# Designing a minibinder against a TonB C-terminal domain

This site on a TonB C-terminal domain-containing protein from Rheinheimera sp. SA_1 posed a mixed chemical problem. Long charged side chains lay among nonpolar ones, next to exposed backbone, so a binder had to cover greasy surface without stranding polar groups.

Target sequence: MLTVSIFTVSACHSIDATQSAANSNIQYLDLSEPAKKSLFENYWQVKYRKEPRYPRAAALNGISGCTELAVGINTEGKVSHYKVIKSYPAGVFDQNAIEAILAWRYTPTATNQNLQPVLTTLQLDFMVSDVKNSAEATAICTKTNTSAVGSGV

Starting 77-residue binder: MLILIIFVKDDEAIKELIKIIKGSGYSDVRPVPYEDDPIIYIYASSKEEAQYLIDYIKNNAPDLEEEIEGIKVRFTV

Folding the sequences together gives this model.
């Protein structure tokens, strides 16, 4: 008498909530979950990283913070889609972060000969000397469950 | 890596400041070419190097002090 194996779900789903950066023609491999973010290094590596501009008023007033983005890397190694998923202070750094990531360029790794488009997350930190909101910026901008992934890609 | 950010009032001061900074022998200087926001970025490998450059600018560009709105050190990951 054979028992039927349970048909258990496995690895390929978890794209239901984000709507995959809300764009049409690119099927991204979703690596944005914390458990999957280290897999990004199997597909793309940064070739050029434009430093985001620091907003003048924020810098002169000693304001630090961060923007976290969900980003889609297309077959050309460019950011084709983005969504702000964390912003502190609210709205202060987002445009400068977006401007920078749109200029970033990636090259495929040796294990990505198919040029697989991927979805990941990145956090861009804006930390300046003589900061006036240091404790709050540190508490909010270092609370991600993985400090190693998004900022390095 | 650290970025020394120099906020400048106008574009003409930028050209002169870059010339002076390059006279220190340090050549990793990038003006940010945003027409309504004149800024100089200098990539530094340490706080000590950033402070040296701050001091060098103060000592070698005293006539430009009024053109500098601020000097900040930015930390990158």

All structures and binding outcomes here were computed, and none was measured. Each mutant was built on, and compared with, the best binder so far, called the template.

## R to F at position 74

When it came to this substitution, predicted binding got much better. On binder strand 4, R74 had formed a salt bridge with target E51 and a hydrogen bond to the backbone of P52. F74 gave up both, kept the packing against target P52 and Y54, and reached F126. That largely nonpolar patch probably suited a ring better than a charge. This mutant became the template.

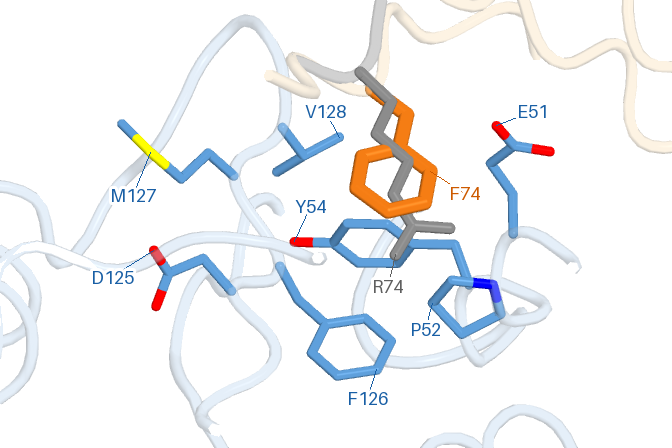
R to F at position 74 near target P52, Y54 and F126, with the old side chain gray, the new one orange and target residues blue. Here and below, any dashes link polar atoms that lie close in one sampled model; some don't hold up in repeat predictions, and the text doesn't count them.

## F to Q at position 7, Y to F at 41, G to M at 70, V to A at 73

This mutant was predicted to lose much of its affinity, and it had no reliable docked structure. F7 had rested against target R56, A59 and L60, while Y41 hydrogen-bonded to the backbone of target P52 and Y54. Losing the ring or the hydroxyl could have mattered, but the four substitutions could not be separated.

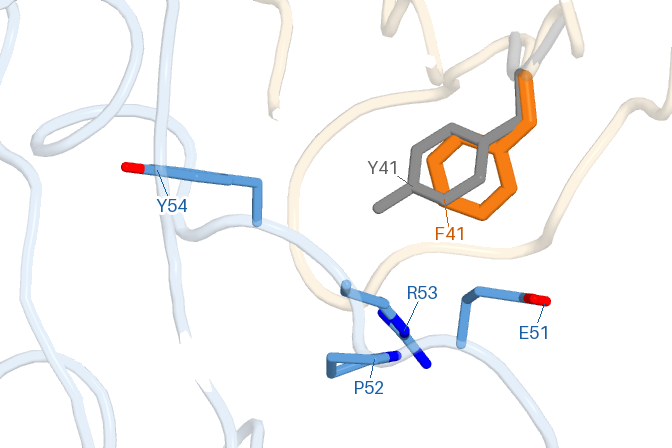
Y to F at position 41, overlaid on the template's pose beside target P52 and Y54.

## Y to L at position 43, F to L at 74

My read from the model was a large loss in affinity. No convincing complex emerged. Y43 had hydrogen-bonded to target E51, which leucine's side chain cannot do, and L74 may have covered the nonpolar patch less fully.

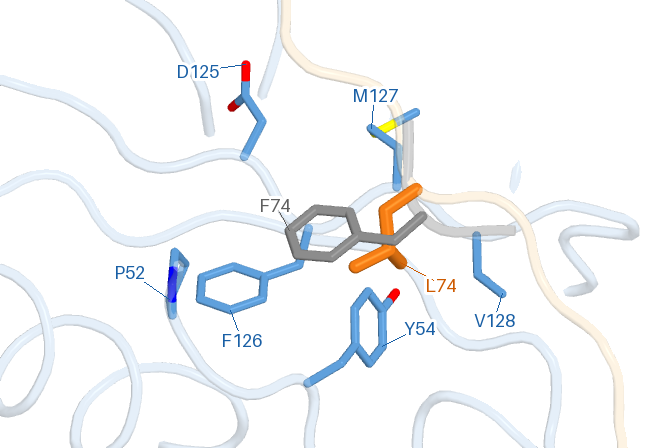
F to L at position 74 near target P52, Y54 and F126.

## Y to D at position 34, Y to E at 41

Computed against the template, the outcome was strongly negative. Y34 had leaned on target R53, and Y41 had bonded to the target backbone. Neither acid held a stable contact, so nearby target arginines were apparently not enough to make negative charge useful here.

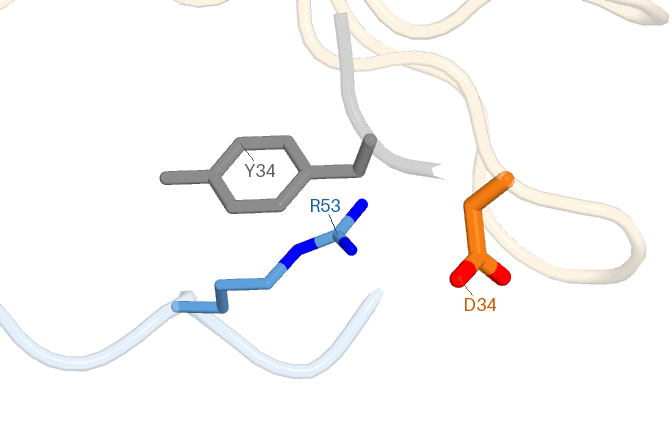
Y to D at position 34 near target R53, with the old binder overlaid on the new pose.

## I to R at position 39, Q to K at 51, E to D at 69, V to I at 73

The predicted outcome, relative to the template, was a gain. On binder strand 3, I39 had only grazed target R56. R39 lay against target R53 and hydrogen-bonded to the backbone of Y54, perhaps outweighing repulsion from R53 and R56.

Binder D69 kept the salt bridge to target R56, I73 kept the backbone pairing with target S129, and binder K51 made no lasting contact. No single substitution could be credited, and all four entered the template.

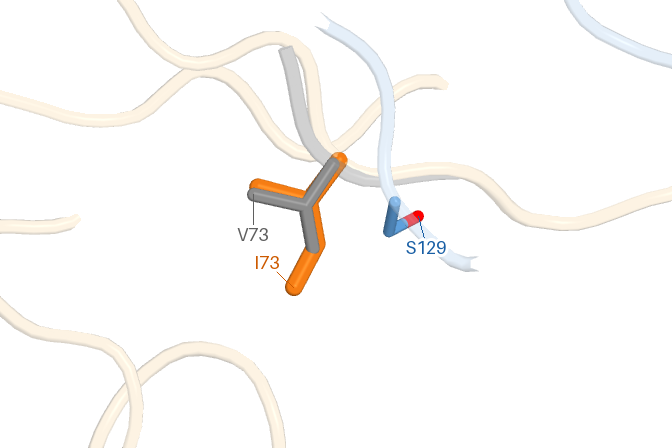
V to I at position 73 beside target S129.

## F to M at position 7

This substitution hurt predicted binding badly, leaving no trustworthy pose. F7, on binder strand 1, had covered target R56, A59 and L60. Methionine is also hydrophobic, so the flat, rigid shape of the ring was probably what this helical surface needed.

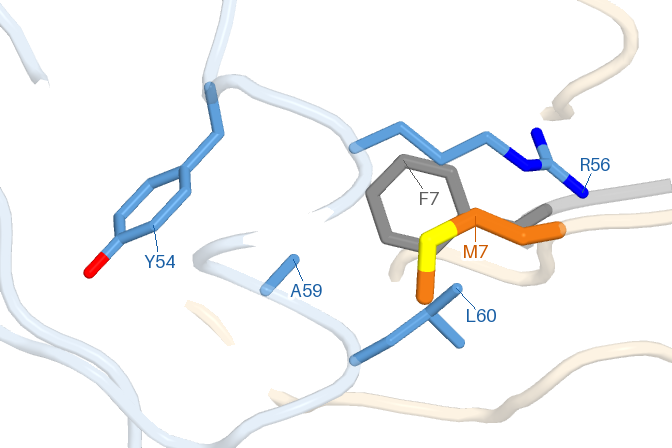
F to M at position 7 near target R56, A59 and L60.

## Y to W at position 34, F to W at 75

With these larger rings, modelled binding got worse. W34 lost tyrosine's contact with target R53. W75 kept the backbone pairing with target M127 but no longer packed against S129, suggesting that the extra bulk fitted poorly at one or both positions.

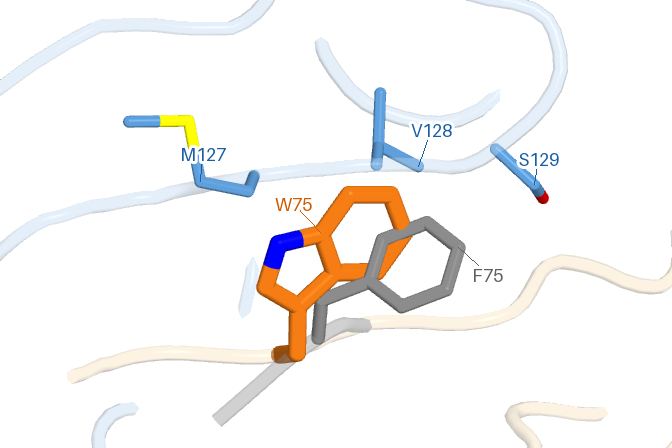
F to W at position 75 beside target M127, V128 and S129.

## D to Y at position 36

This mutant was expected to lose affinity. Neither side chain at this binder loop position touched the target consistently, so the contacts did not explain the result.

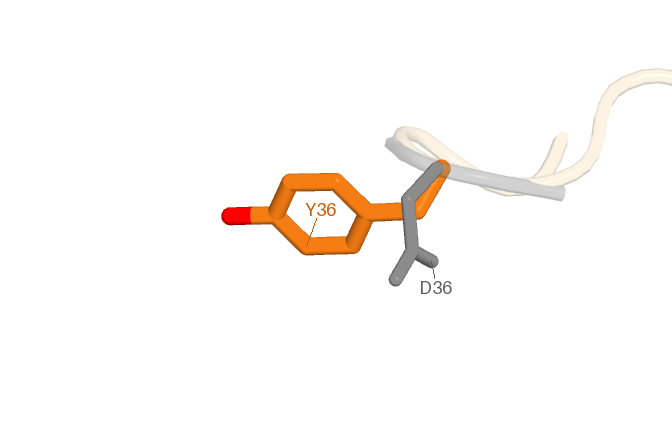
D to Y at position 36, with no target residue close enough to draw.

## I to E at position 5, Y to S at 43

I read this prediction as a steep loss, with no dependable pose. I5 and Y43 had only brushed target Y54 and E51, respectively. Both sat on binder strands, so the substitutions may have disturbed the sheet supporting the interface.

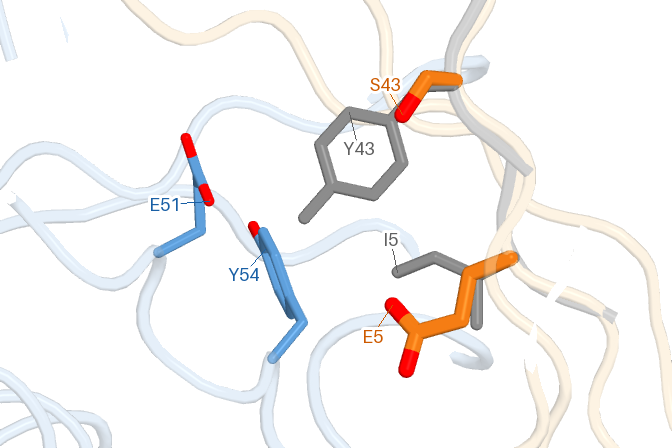
I to E at position 5 and Y to S at 43, overlaid on the template's pose near target E51 and Y54.

## Y to D at position 34, R to I at 39, F to N at 74, V to N at 77

Against the template, the computed result was sharply negative, and the docking was uncertain. The substitutions removed side chains that had contacted target R53, Y54, F126 and G152, among others. Small, polar N74 looked a poor match for its patch, but was only one suspect.

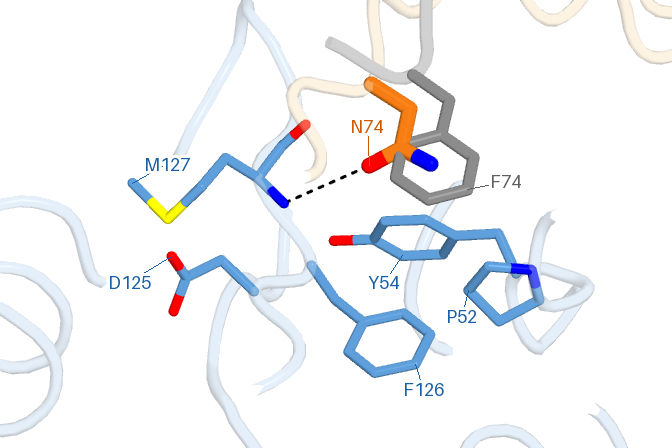
F to N at position 74 near target P52, Y54 and F126.

## I to V at position 5, P to A at 38, D to E at 69, F to W at 74

The predicted outcome here was a large loss. W74 kept phenylalanine's packing partners and added a hydrogen bond to the backbone of target D125, while A38 and E69 still engaged target R56. However, V5 lost a faint contact, binder K72 lost its salt bridge to target D130, and I73 stopped packing against target S129. The bigger ring may have nudged strand 4.

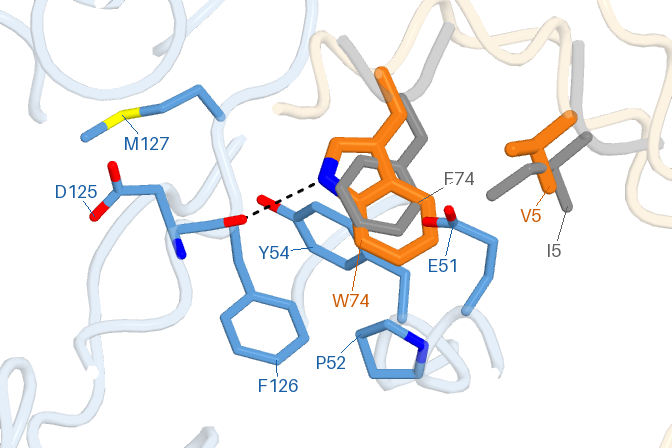
F to W at position 74 and I to V at 5, near target Y54, D125 and F126.

## R to Q at position 39, F to D at 74

This pair severely weakened predicted binding, and the binder shifted. Q39 preserved arginine's contacts with target R53 and Y54, whereas D74 abandoned target P52, Y54 and F126 and only skimmed M127 and V128. Putting a charge on the nonpolar patch was the likelier cause.

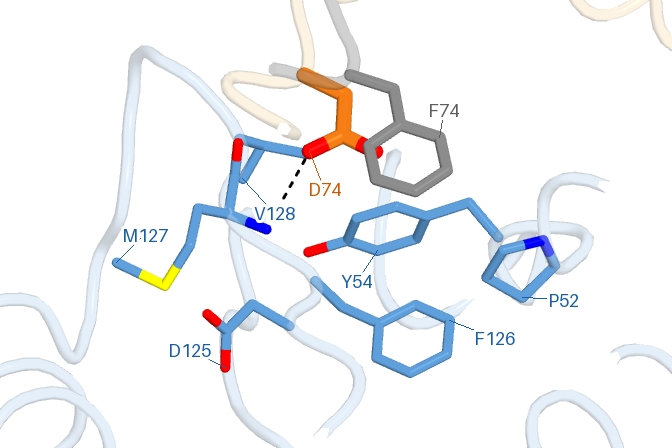
F to D at position 74 near target P52, Y54, F126 and M127.

## Y to V at position 26, Y to E at 34, R to L at 39, I to V at 73

For this set, computed binding got worse. E34 and L39 both still lay against target R53, but L39 lacked the hydrogen bond to the backbone of Y54, a plausible cost. V73 kept its contacts with target S129, and position 26 had no steady partner either way.

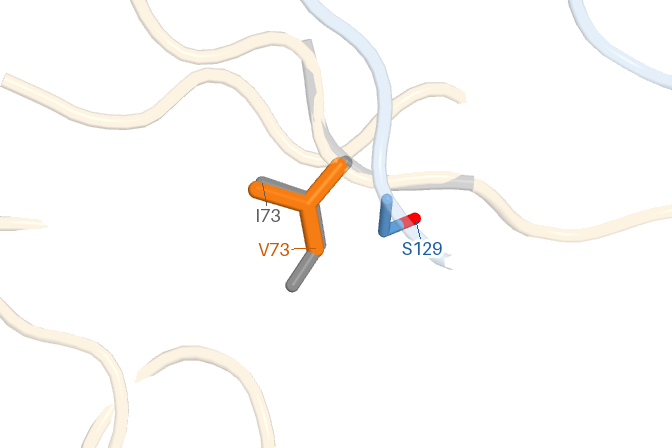
I to V at position 73 beside target S129.

## I to K at position 3, K to L at 72

This mutant was predicted to shed much of its affinity, and no credible pose remained. I3 had packed against target E51. K72 had laid its aliphatic stem over target A59, L60 and V128 while pairing its charge with D130. Leucine could offer only the nonpolar half of that, though K3 may also have contributed.

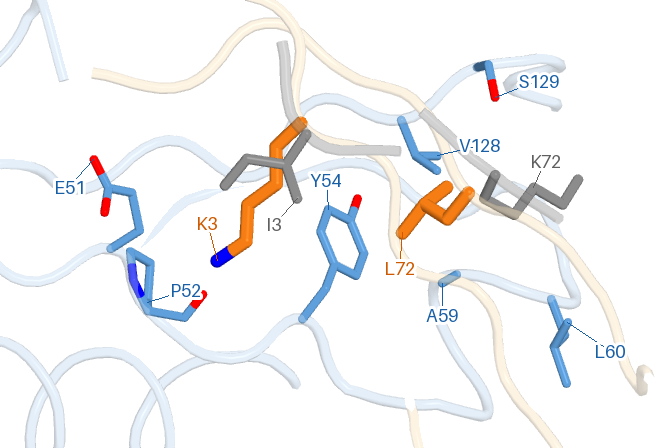
K to L at position 72 and I to K at 3, overlaid on the template's pose near target E51, L60 and V128.

## Y to F at position 41, V to I at 77

My reading of the model was a major loss. The binder moved, F41 lost the hydrogen bond to the backbone of target Y54, and I77 lost valine's contact with target G152. The missing hydroxyl seemed the stronger explanation, though it was not tested alone.

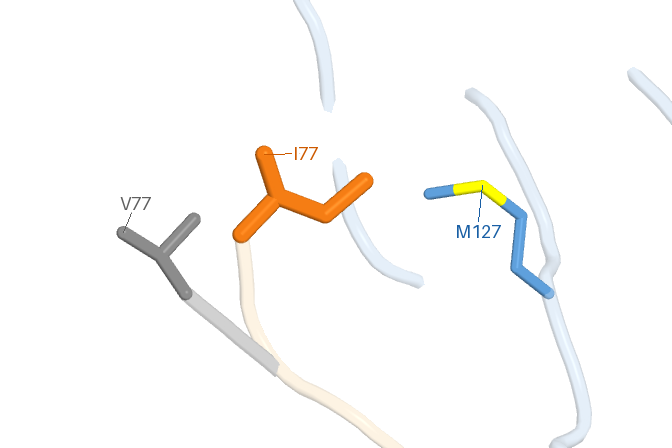
V to I at position 77 near target M127, with the old binder overlaid on the new pose.

## D to E at position 37, Y to L at 41, F to L at 75, V to F at 77

Computed against the template, this was heavily negative, with no well-defined complex. D37 had formed a salt bridge with target R56, Y41 had bonded to target Y54, and F75 had covered target M127 through S129. Disturbing all three regions left the blame unclear.

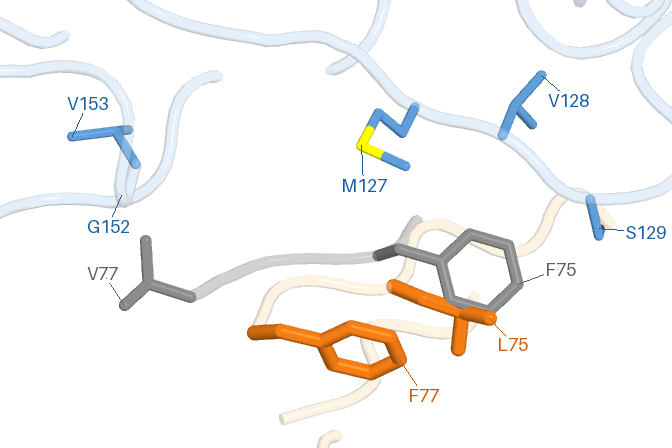
F to L at position 75 and V to F at 77, overlaid on the template's pose near target M127 and G152.

## K to Y at position 9, F to Y at 75

The predicted binding outcome was a gain. Y75 kept phenylalanine's backbone pairing with target M127 and its packing against M127, V128 and S129. Binder position 9 had no stable target contact before or after, so these contacts left the gain unexplained. Both substitutions were carried forward.

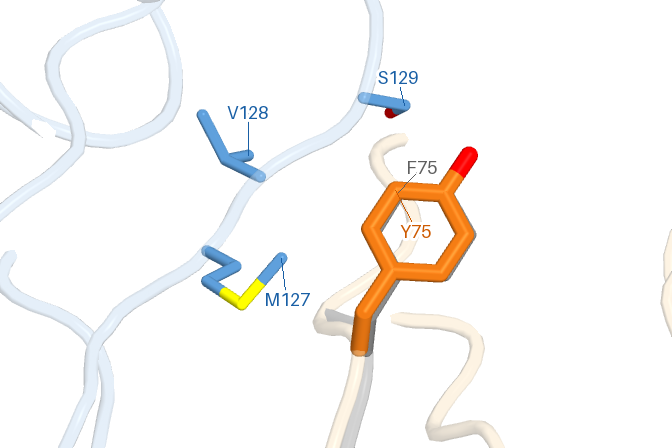
F to Y at position 75 beside target M127, V128 and S129.

## F to L at position 7, R to F at 39, Y to R at 41, K to L at 72

These substitutions greatly harmed predicted binding, and the binder could not be placed reliably. They replaced the ring on the target helix, two side chains bonded to the backbone of target Y54, and the lysine paired with target D130. Any of these could have mattered.

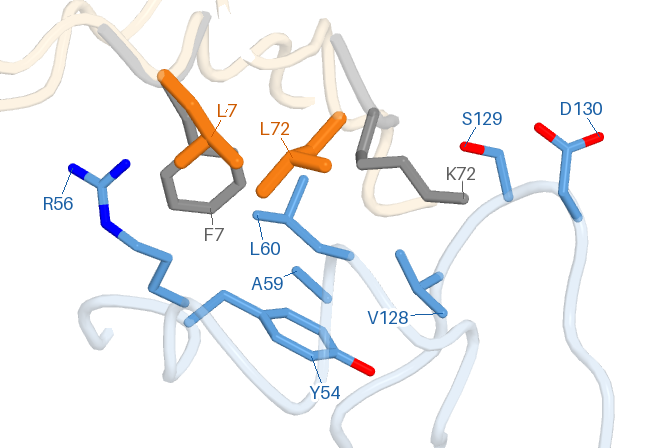
K to L at position 72 and F to L at 7, overlaid on the template's pose near target R56, L60 and D130.

## What this target wants from a binder

The best design was the mutant with K to Y at position 9 and F to Y at 75. It had a confidently modelled interface and was predicted to bind far better than the starting binder.

Final sequence: MLILIIFVYDDEAIKELIKIIKGSGYSDVRPVPYEDDPRIYIYASSKEEAKYLIDYIKNNAPDLEEEIDGIKIFYTV

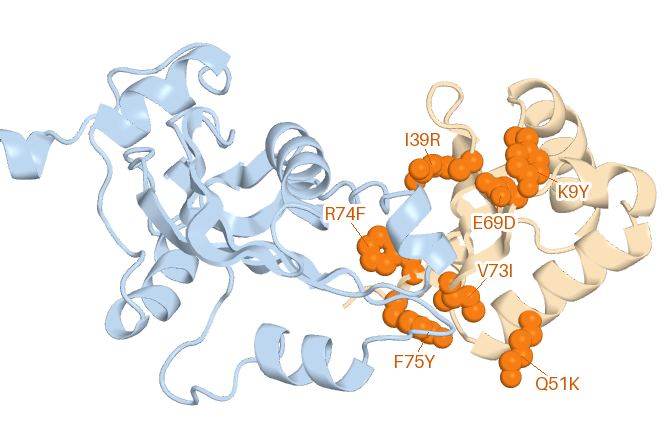
The final complex, with the target pale blue, the binder pale orange and side chains that differ from the start as orange spheres.

The predictions favored two phenylalanines, each supported by a single substitution: binder F7 against target R56, A59 and L60, and binder F74 against target P52, Y54 and F126. Beside F74, binder I73 and Y75 paired their backbones with target S129 and M127.

On evidence from combined substitutions, the predictions also favored hydrogen-bond donors at binder positions 39 and 41 (arginine and tyrosine) facing the backbone around target Y54, Y34 against target R53, and K72 reaching across nonpolar surface to target D130. In the final model, binder D36 paired with target R53, and D37 and D69 with target R56.

The predictions argued against giving up the ring at position 7, putting charge at 74, or removing the hydroxyl at 41. Tryptophan at 34, 74 or 75 appeared only in mutants predicted to bind worse, so bigger rings offered no evident advantage.